The target is a bacterial acylphosphatase.

Target sequence: MCTDFVRFRVIVTGLVQGVGFRYFVQERAVSLGVTGWVRNLRDGRVEAEIEGDSDLVNMLIDAMREGPTFSHVESVQAFPLSGGRHHSDFRIAPNGQ

Starting minibinder sequence: MSFSRFSEEERRRAEAALREAEELAREYGGGPNGEHQVALIVLAAIAENFEDFKRLYAKFFGEPPEDDRAAEHAFRKARRMLEERARRRR

Backbone model:
Amino acid sequence: MCTDFVRFRVIVTGLVQGVGFRYFVQERAVSLGVTGWVRNLRDGRVEAEIEGDSDLVNMLIDAMREGPTFSHVESVQAFPLSGGRHHSDFRIAPNGQ
Amino acid sequence: MSFSRFSEEERRRAEAALREAEELAREYGGGPNGEHQVALIVLAAIAENFEDFKRLYAKFFGEPPEDDRAAEHAFRKARRMLEERARRRR
């Protein structure tokens, strides 16, 4: 069964900066073949844009709900985005506002 | 893993803690990018307290922790993991 291509903006809230969260996300995205980026926000949250096969993107979102060992994830919000593929890799982006 | 910005004594303590930190990181699913997790455990092992942990963090990573609450959570959790392991090995 084929799955659809999807894109999401994701916001992660909790104790998630300075604990390897962005590297955790990048590692999992590369392993899954999901493309996009992840970055820290000034207010302590982590933001990502992720795209790929619907099943693989959902697996990445589930991984973000768990987070790496020293994190504490309070919530993960995913907002659908329109359009086709925008990214060819998964990178850690410069910090956002 | 490089401790180039550490004093001679800090480097000696960090290197002595490294094997245990690597073992702990592996036990808790550190994965291929576990170097960050290993670093946090090493810093927690050699720090006297949370303020010292933040100082060592800044020396190792080149900048202070982005979020003090997250950093303190990581420090306290790493210290609990180290203490629990020490108790089991006795």

All structures and outcomes here are computational predictions, and none has been measured.

## Round 1

Binder K77 lies against target T69 and F70 and hydrogen-bonds to the T69 backbone. What does changing K to L at position 77 do?

The variant scores below the starting design, which remains the reference, the best design so far. Leucine still touches both residues, but its side chain cannot donate a hydrogen bond, a likely reason for the drop.

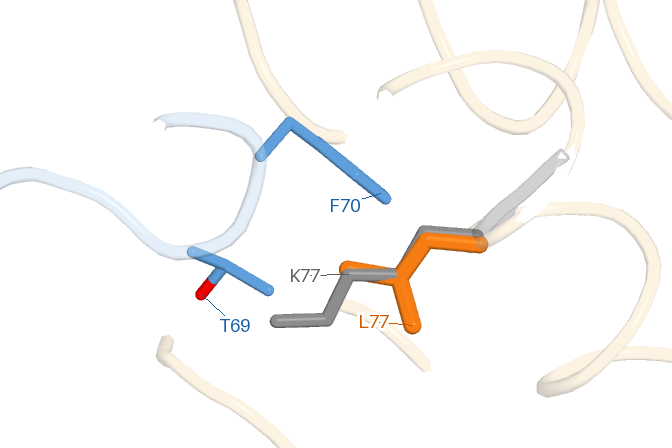
K to L at position 77, with the old side chain gray, the new one orange, and target T69 and F70 blue. Each close-up shows one of several predicted models, with close polar atoms joined by dashes; the text counts only contacts that most of the models share.

## Round 2

Binder A70 rests on target L15. How does A to L at position 70 fare?

It scores far below the reference. No reliable bound arrangement is predicted, so the new contacts are unknown, but leucine may need more room than alanine's methyl group occupies.

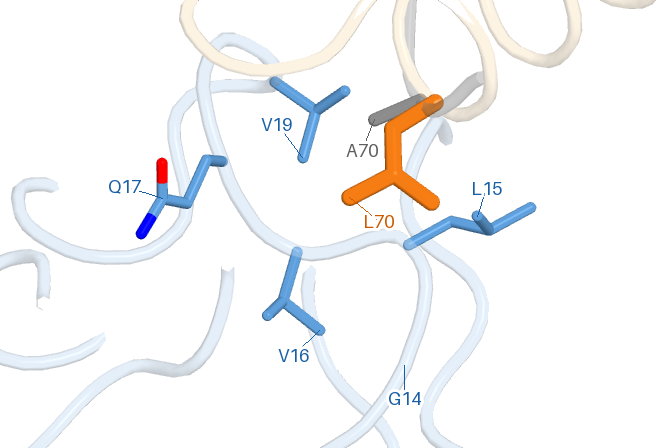
A to L at position 70, overlaid on the reference pose near target L15, V16 and Q17.

## Round 3

Binder Q37 touches target F70. What follows from Q to L at position 37?

The design scores below the reference. Leucine contacts target T69 and F70, while binder E66 trades its salt bridge with target R22 for hydrogen bonds to target N40 and N95. Losing either that charge pair or the polar group at position 37 could be responsible.

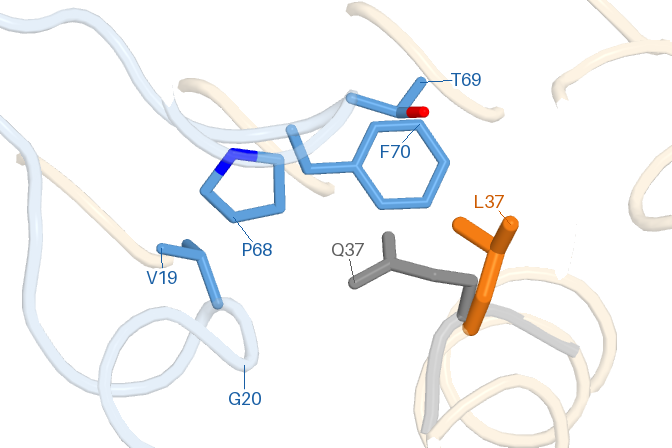
Q to L at position 37, with target V19, G20, P68, T69 and F70.

## Round 4

Binder A74 also meets target F70. Where does A to F at position 74 land?

It lands far below the reference, and the complex cannot be modelled with confidence. Aromatic rings can stack favorably, but there is probably no space for another here.

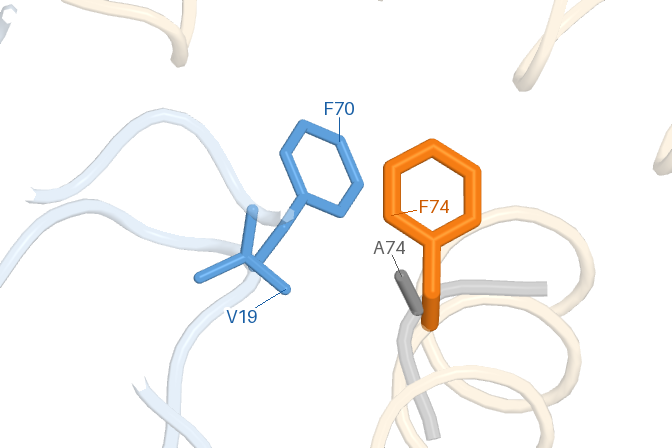
A to F at position 74, beside target V19 and F70.

## Round 5

P32, in a binder loop, sits against target E27. What comes of P to K at position 32?

This change scores above the reference and is carried forward. Lysine only grazes target E27 and R28. However, binder N33 gains a hydrogen bond to target T69, and binder Q37 now touches target P68 and hydrogen-bonds to the target's F70 backbone. Removing the rigid proline may let nearby residues settle more favorably.

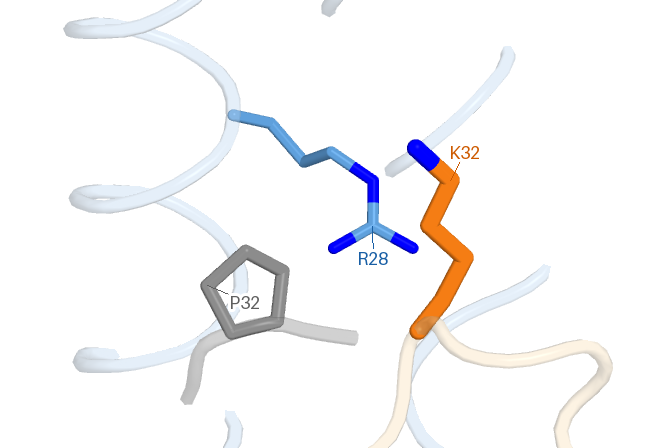
P to K at position 32 near target R28, with the earlier binder overlaid on the new pose.

## Round 6

Binder Q37 now hydrogen-bonds to the backbone of target V19 and F70 and leans on target P68 and F70. How does Q to D at position 37 compare?

Aspartate scores above the reference and is kept. It stays against target F70 and hydrogen-bonds to target T69, while binder N33 moves its hydrogen bond from T69 to the backbone of target F24. Together with the leucine result, this suggests that a short polar side chain suits the site.

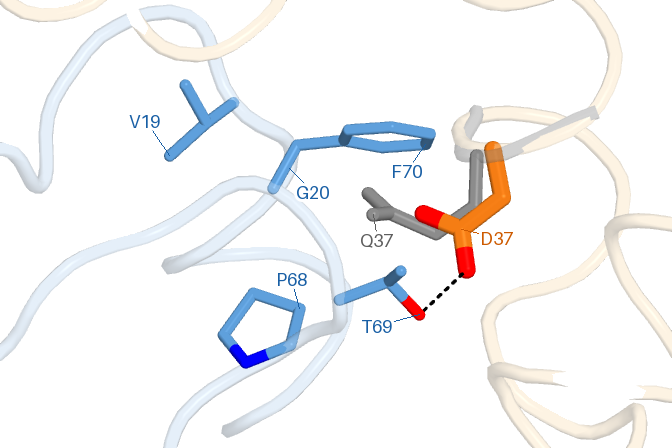
Q to D at position 37, among target V19, G20, P68, T69 and F70.

## Round 7

Binder L40 spans target V19 and F70. What is the effect of L to F at position 40?

The result falls below the reference. Phenylalanine reaches the same partners, but binder N33 loses its hydrogen bond to target F24. The broad ring may fit less well than leucine, disturbing the binder's loop.

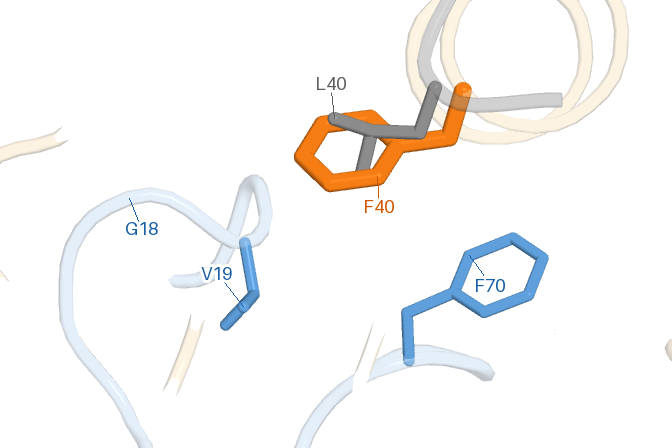
L to F at position 40, with target G18, V19 and F70.

## Round 8

Binder A78 lies against target F70. What happens with A to I at position 78?

The variant scores far below the reference. Isoleucine touches F70, but binder A74 no longer does, suggesting that the branched side chain holds the ring away from the helix.

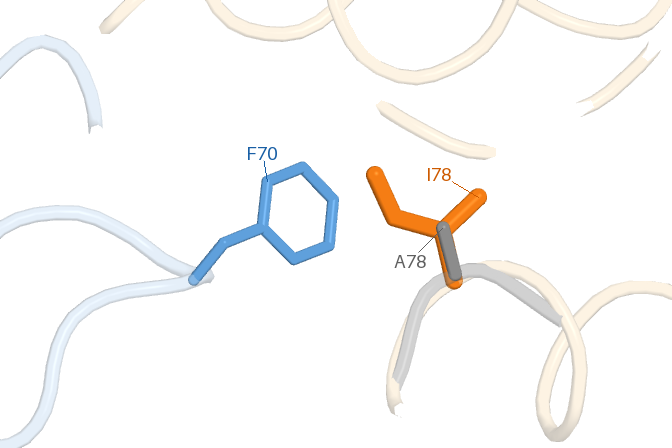
A to I at position 78, next to target F70.

## Round 9

Binder H73 contacts target L15 and H72. How does H to R at position 73 turn out?

Arginine scores below the reference. It keeps both partners, though the hydrogen bond from binder N33 to target F24 disappears. The local contacts offer no clear explanation.

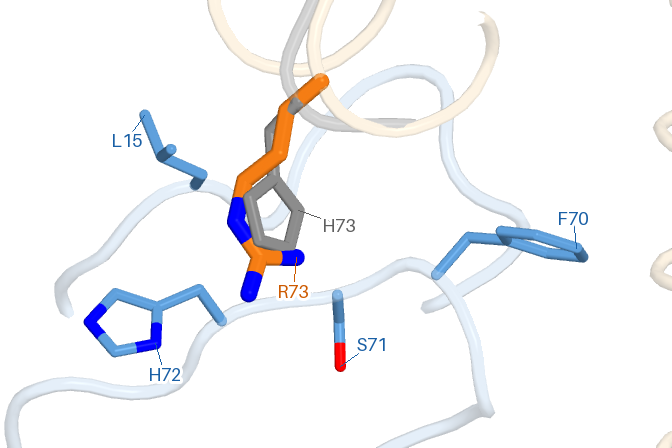
H to R at position 73, with target L15, F70, S71 and H72.

## Round 10

Binder loop residue N33 touches target F24 and P68 and hydrogen-bonds to the F24 backbone. What does N to M at position 33 bring?

The design scores above the reference and replaces it. Methionine rests on target T69, and binder D37 gives up its hydrogen bond to that residue. Nonpolar contact with threonine may outweigh the lost hydrogen bonds, whose groups could also pair with water.

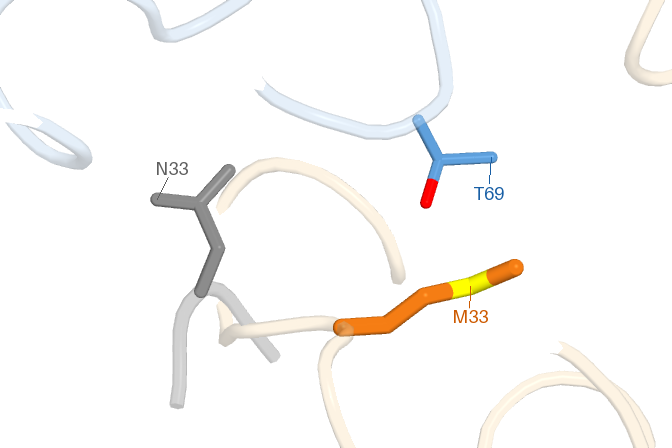
N to M at position 33 near target T69, with the earlier binder overlaid on the new pose.

## Round 11

Binder Y57 hydrogen-bonds to the backbone of target G18. Where does Y to L at position 57 leave the design?

It ends up far below the reference. Leucine touches G18 without a hydrogen bond, and the binder shifts. Despite new contacts elsewhere, binder H36 leaves target V19 and G20, and binder E66 loses its salt bridge to target R22. Tyrosine probably helps set the binder's orientation.

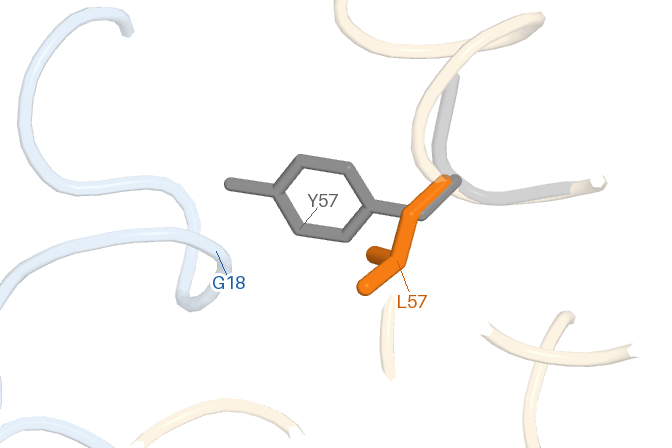
Y to L at position 57 near target G18, with the earlier binder overlaid on the new pose.

## Round 12

Binder R69 lies on target L15. What results from R to Y at position 69?

Tyrosine scores far below the reference. It still meets L15, and the neighboring binder loop gains contacts with target N40 and Q17. However, binder Y57 loses its hydrogen bond, while binder H36 and H73 part from target V19 and H72, respectively. Accommodating the stiff ring seems to unsettle the wider interface.

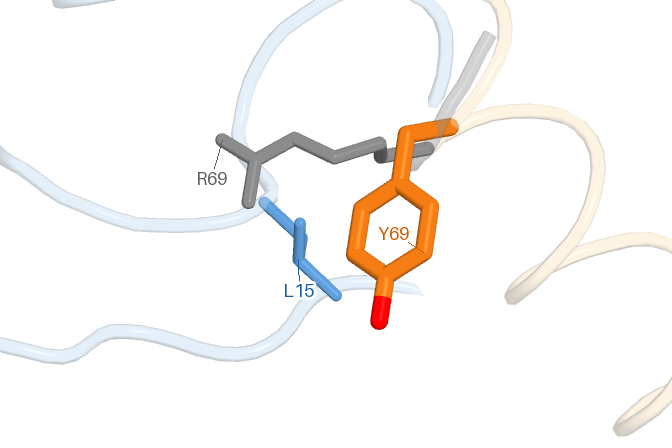
R to Y at position 69, beside target L15.

## Round 13

Binder A74 still touches target F70. With K32, M33 and D37 now in the binder, how does A to F at position 74 fare?

Again it scores far below the reference, with no dependable model of the complex. The intervening changes have apparently made no room for a ring.

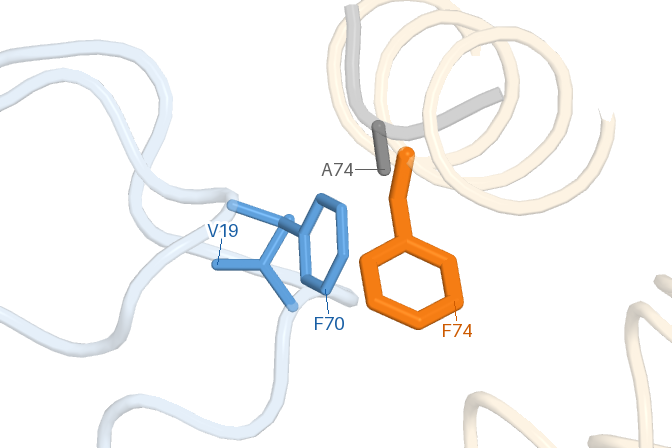
A to F at position 74, with target V19 and F70.

## Round 14

Binder H36 nestles against target V19, G20 and Y23. What does H to E at position 36 do?

The change puts the design far below the reference. Glutamate retains only Y23, and its charged tip is probably a poor substitute for a flat ring over valine and glycine.

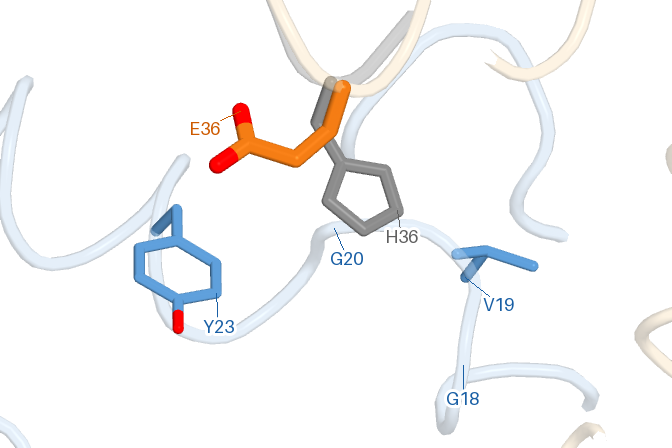
H to E at position 36, with target G18, V19, G20 and Y23.

## Round 15

In the reference, binder Y57 retains its hydrogen bond to the backbone of target G18. How does Y to E at position 57 compare?

Glutamate scores far below the reference and hardly reaches G18. Since leucine also fared poorly, the site likely needs tyrosine's combination of length and a hydroxyl group.

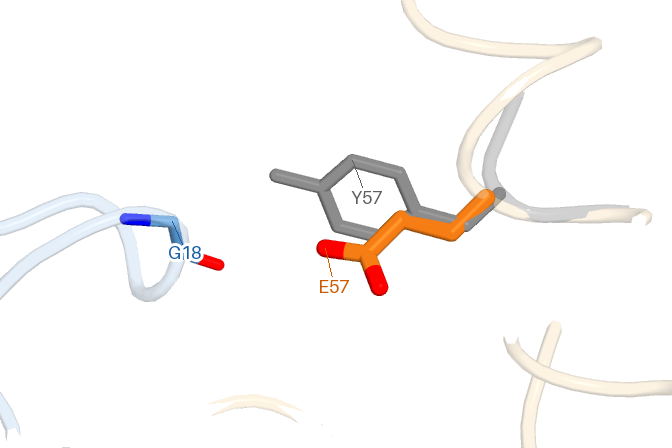
Y to E at position 57, near target G18.

## Round 16

Binder A78 remains against target F70. What comes of A to I at position 78 now that the binder carries M33?

This variant scores below the reference. Isoleucine and binder M33 both touch F70, but binder A74 again loses the ring, and binder Y57 loses its hydrogen bond. Crowding remains the likely cause.

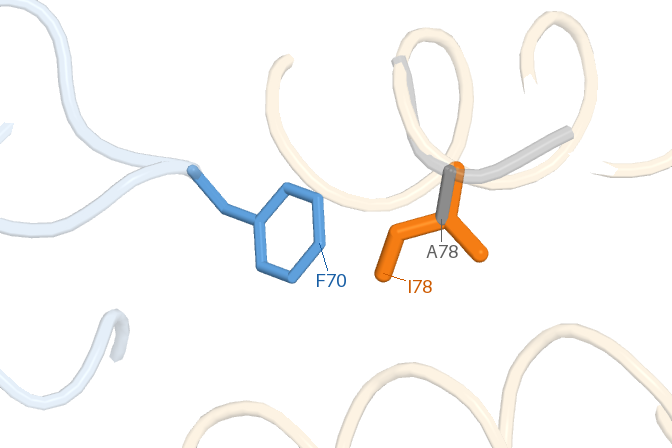
A to I at position 78, with target F70.

## Round 17

Starting from the same contact between binder A78 and target F70, what happens with A to L at position 78?

Leucine scores far below the reference, and the binder cannot be placed with confidence. It branches farther from the backbone than isoleucine, so bulk appears to be their shared problem.

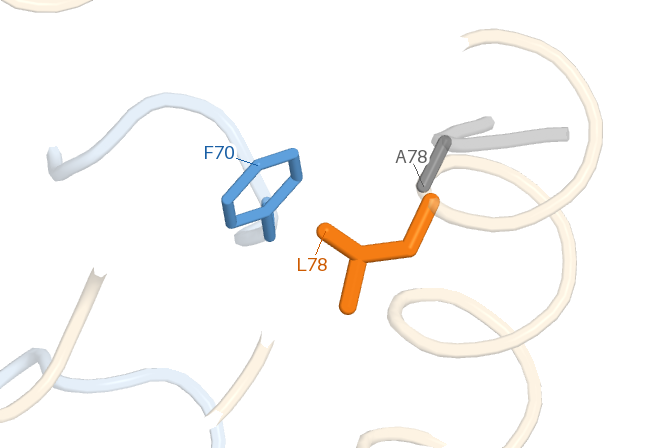
A to L at position 78, beside target F70.

## What the target wants

The best design combines P to K at position 32, N to M at position 33 and Q to D at position 37. It scores far above the start, and its interface is confidently predicted.

Final sequence: MSFSRFSEEERRRAEAALREAEELAREYGGGKMGEHDVALIVLAAIAENFEDFKRLYAKFFGEPPEDDRAAEHAFRKARRMLEERARRRR

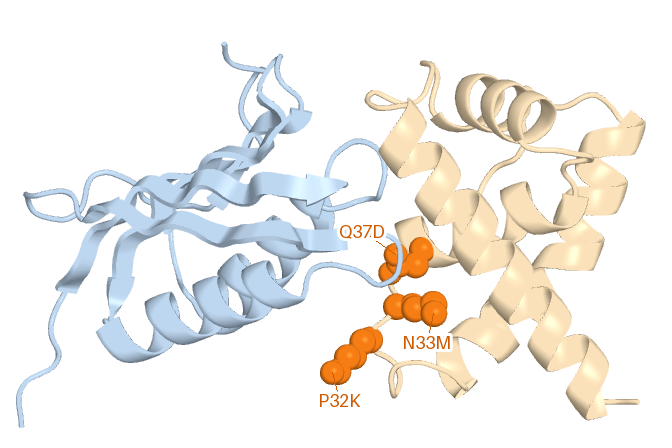
The final complex, with the target pale blue, the binder pale orange and the changed side chains as orange spheres.

The predictions favor a close-fitting pocket around target F70, formed by binder D37, L40, I41, A74, K77, A78 and M81. Alanine is preferred at positions 74 and 78, leucine over phenylalanine at 40, and aspartate over glutamine or leucine at 37. Target L15 is covered by the binder's flexible R69, small A70 and compact H73 ring.

Around this core, they favor hydrogen bonds from binder Y57 and K77 to the backbone of target G18 and T69, respectively, and the binder's H36 ring against target V19, G20 and Y23. In the binder's loops, nonpolar M33 rests on target T69, K32 ends up in a salt bridge with target E66, and the binder's own E66 pairs with target R22.

The predictions argue against enlarging the interface alanines, removing the side chains at 57 and 77 that bond to the target's backbone, and placing glutamate at 36 or tyrosine at 69.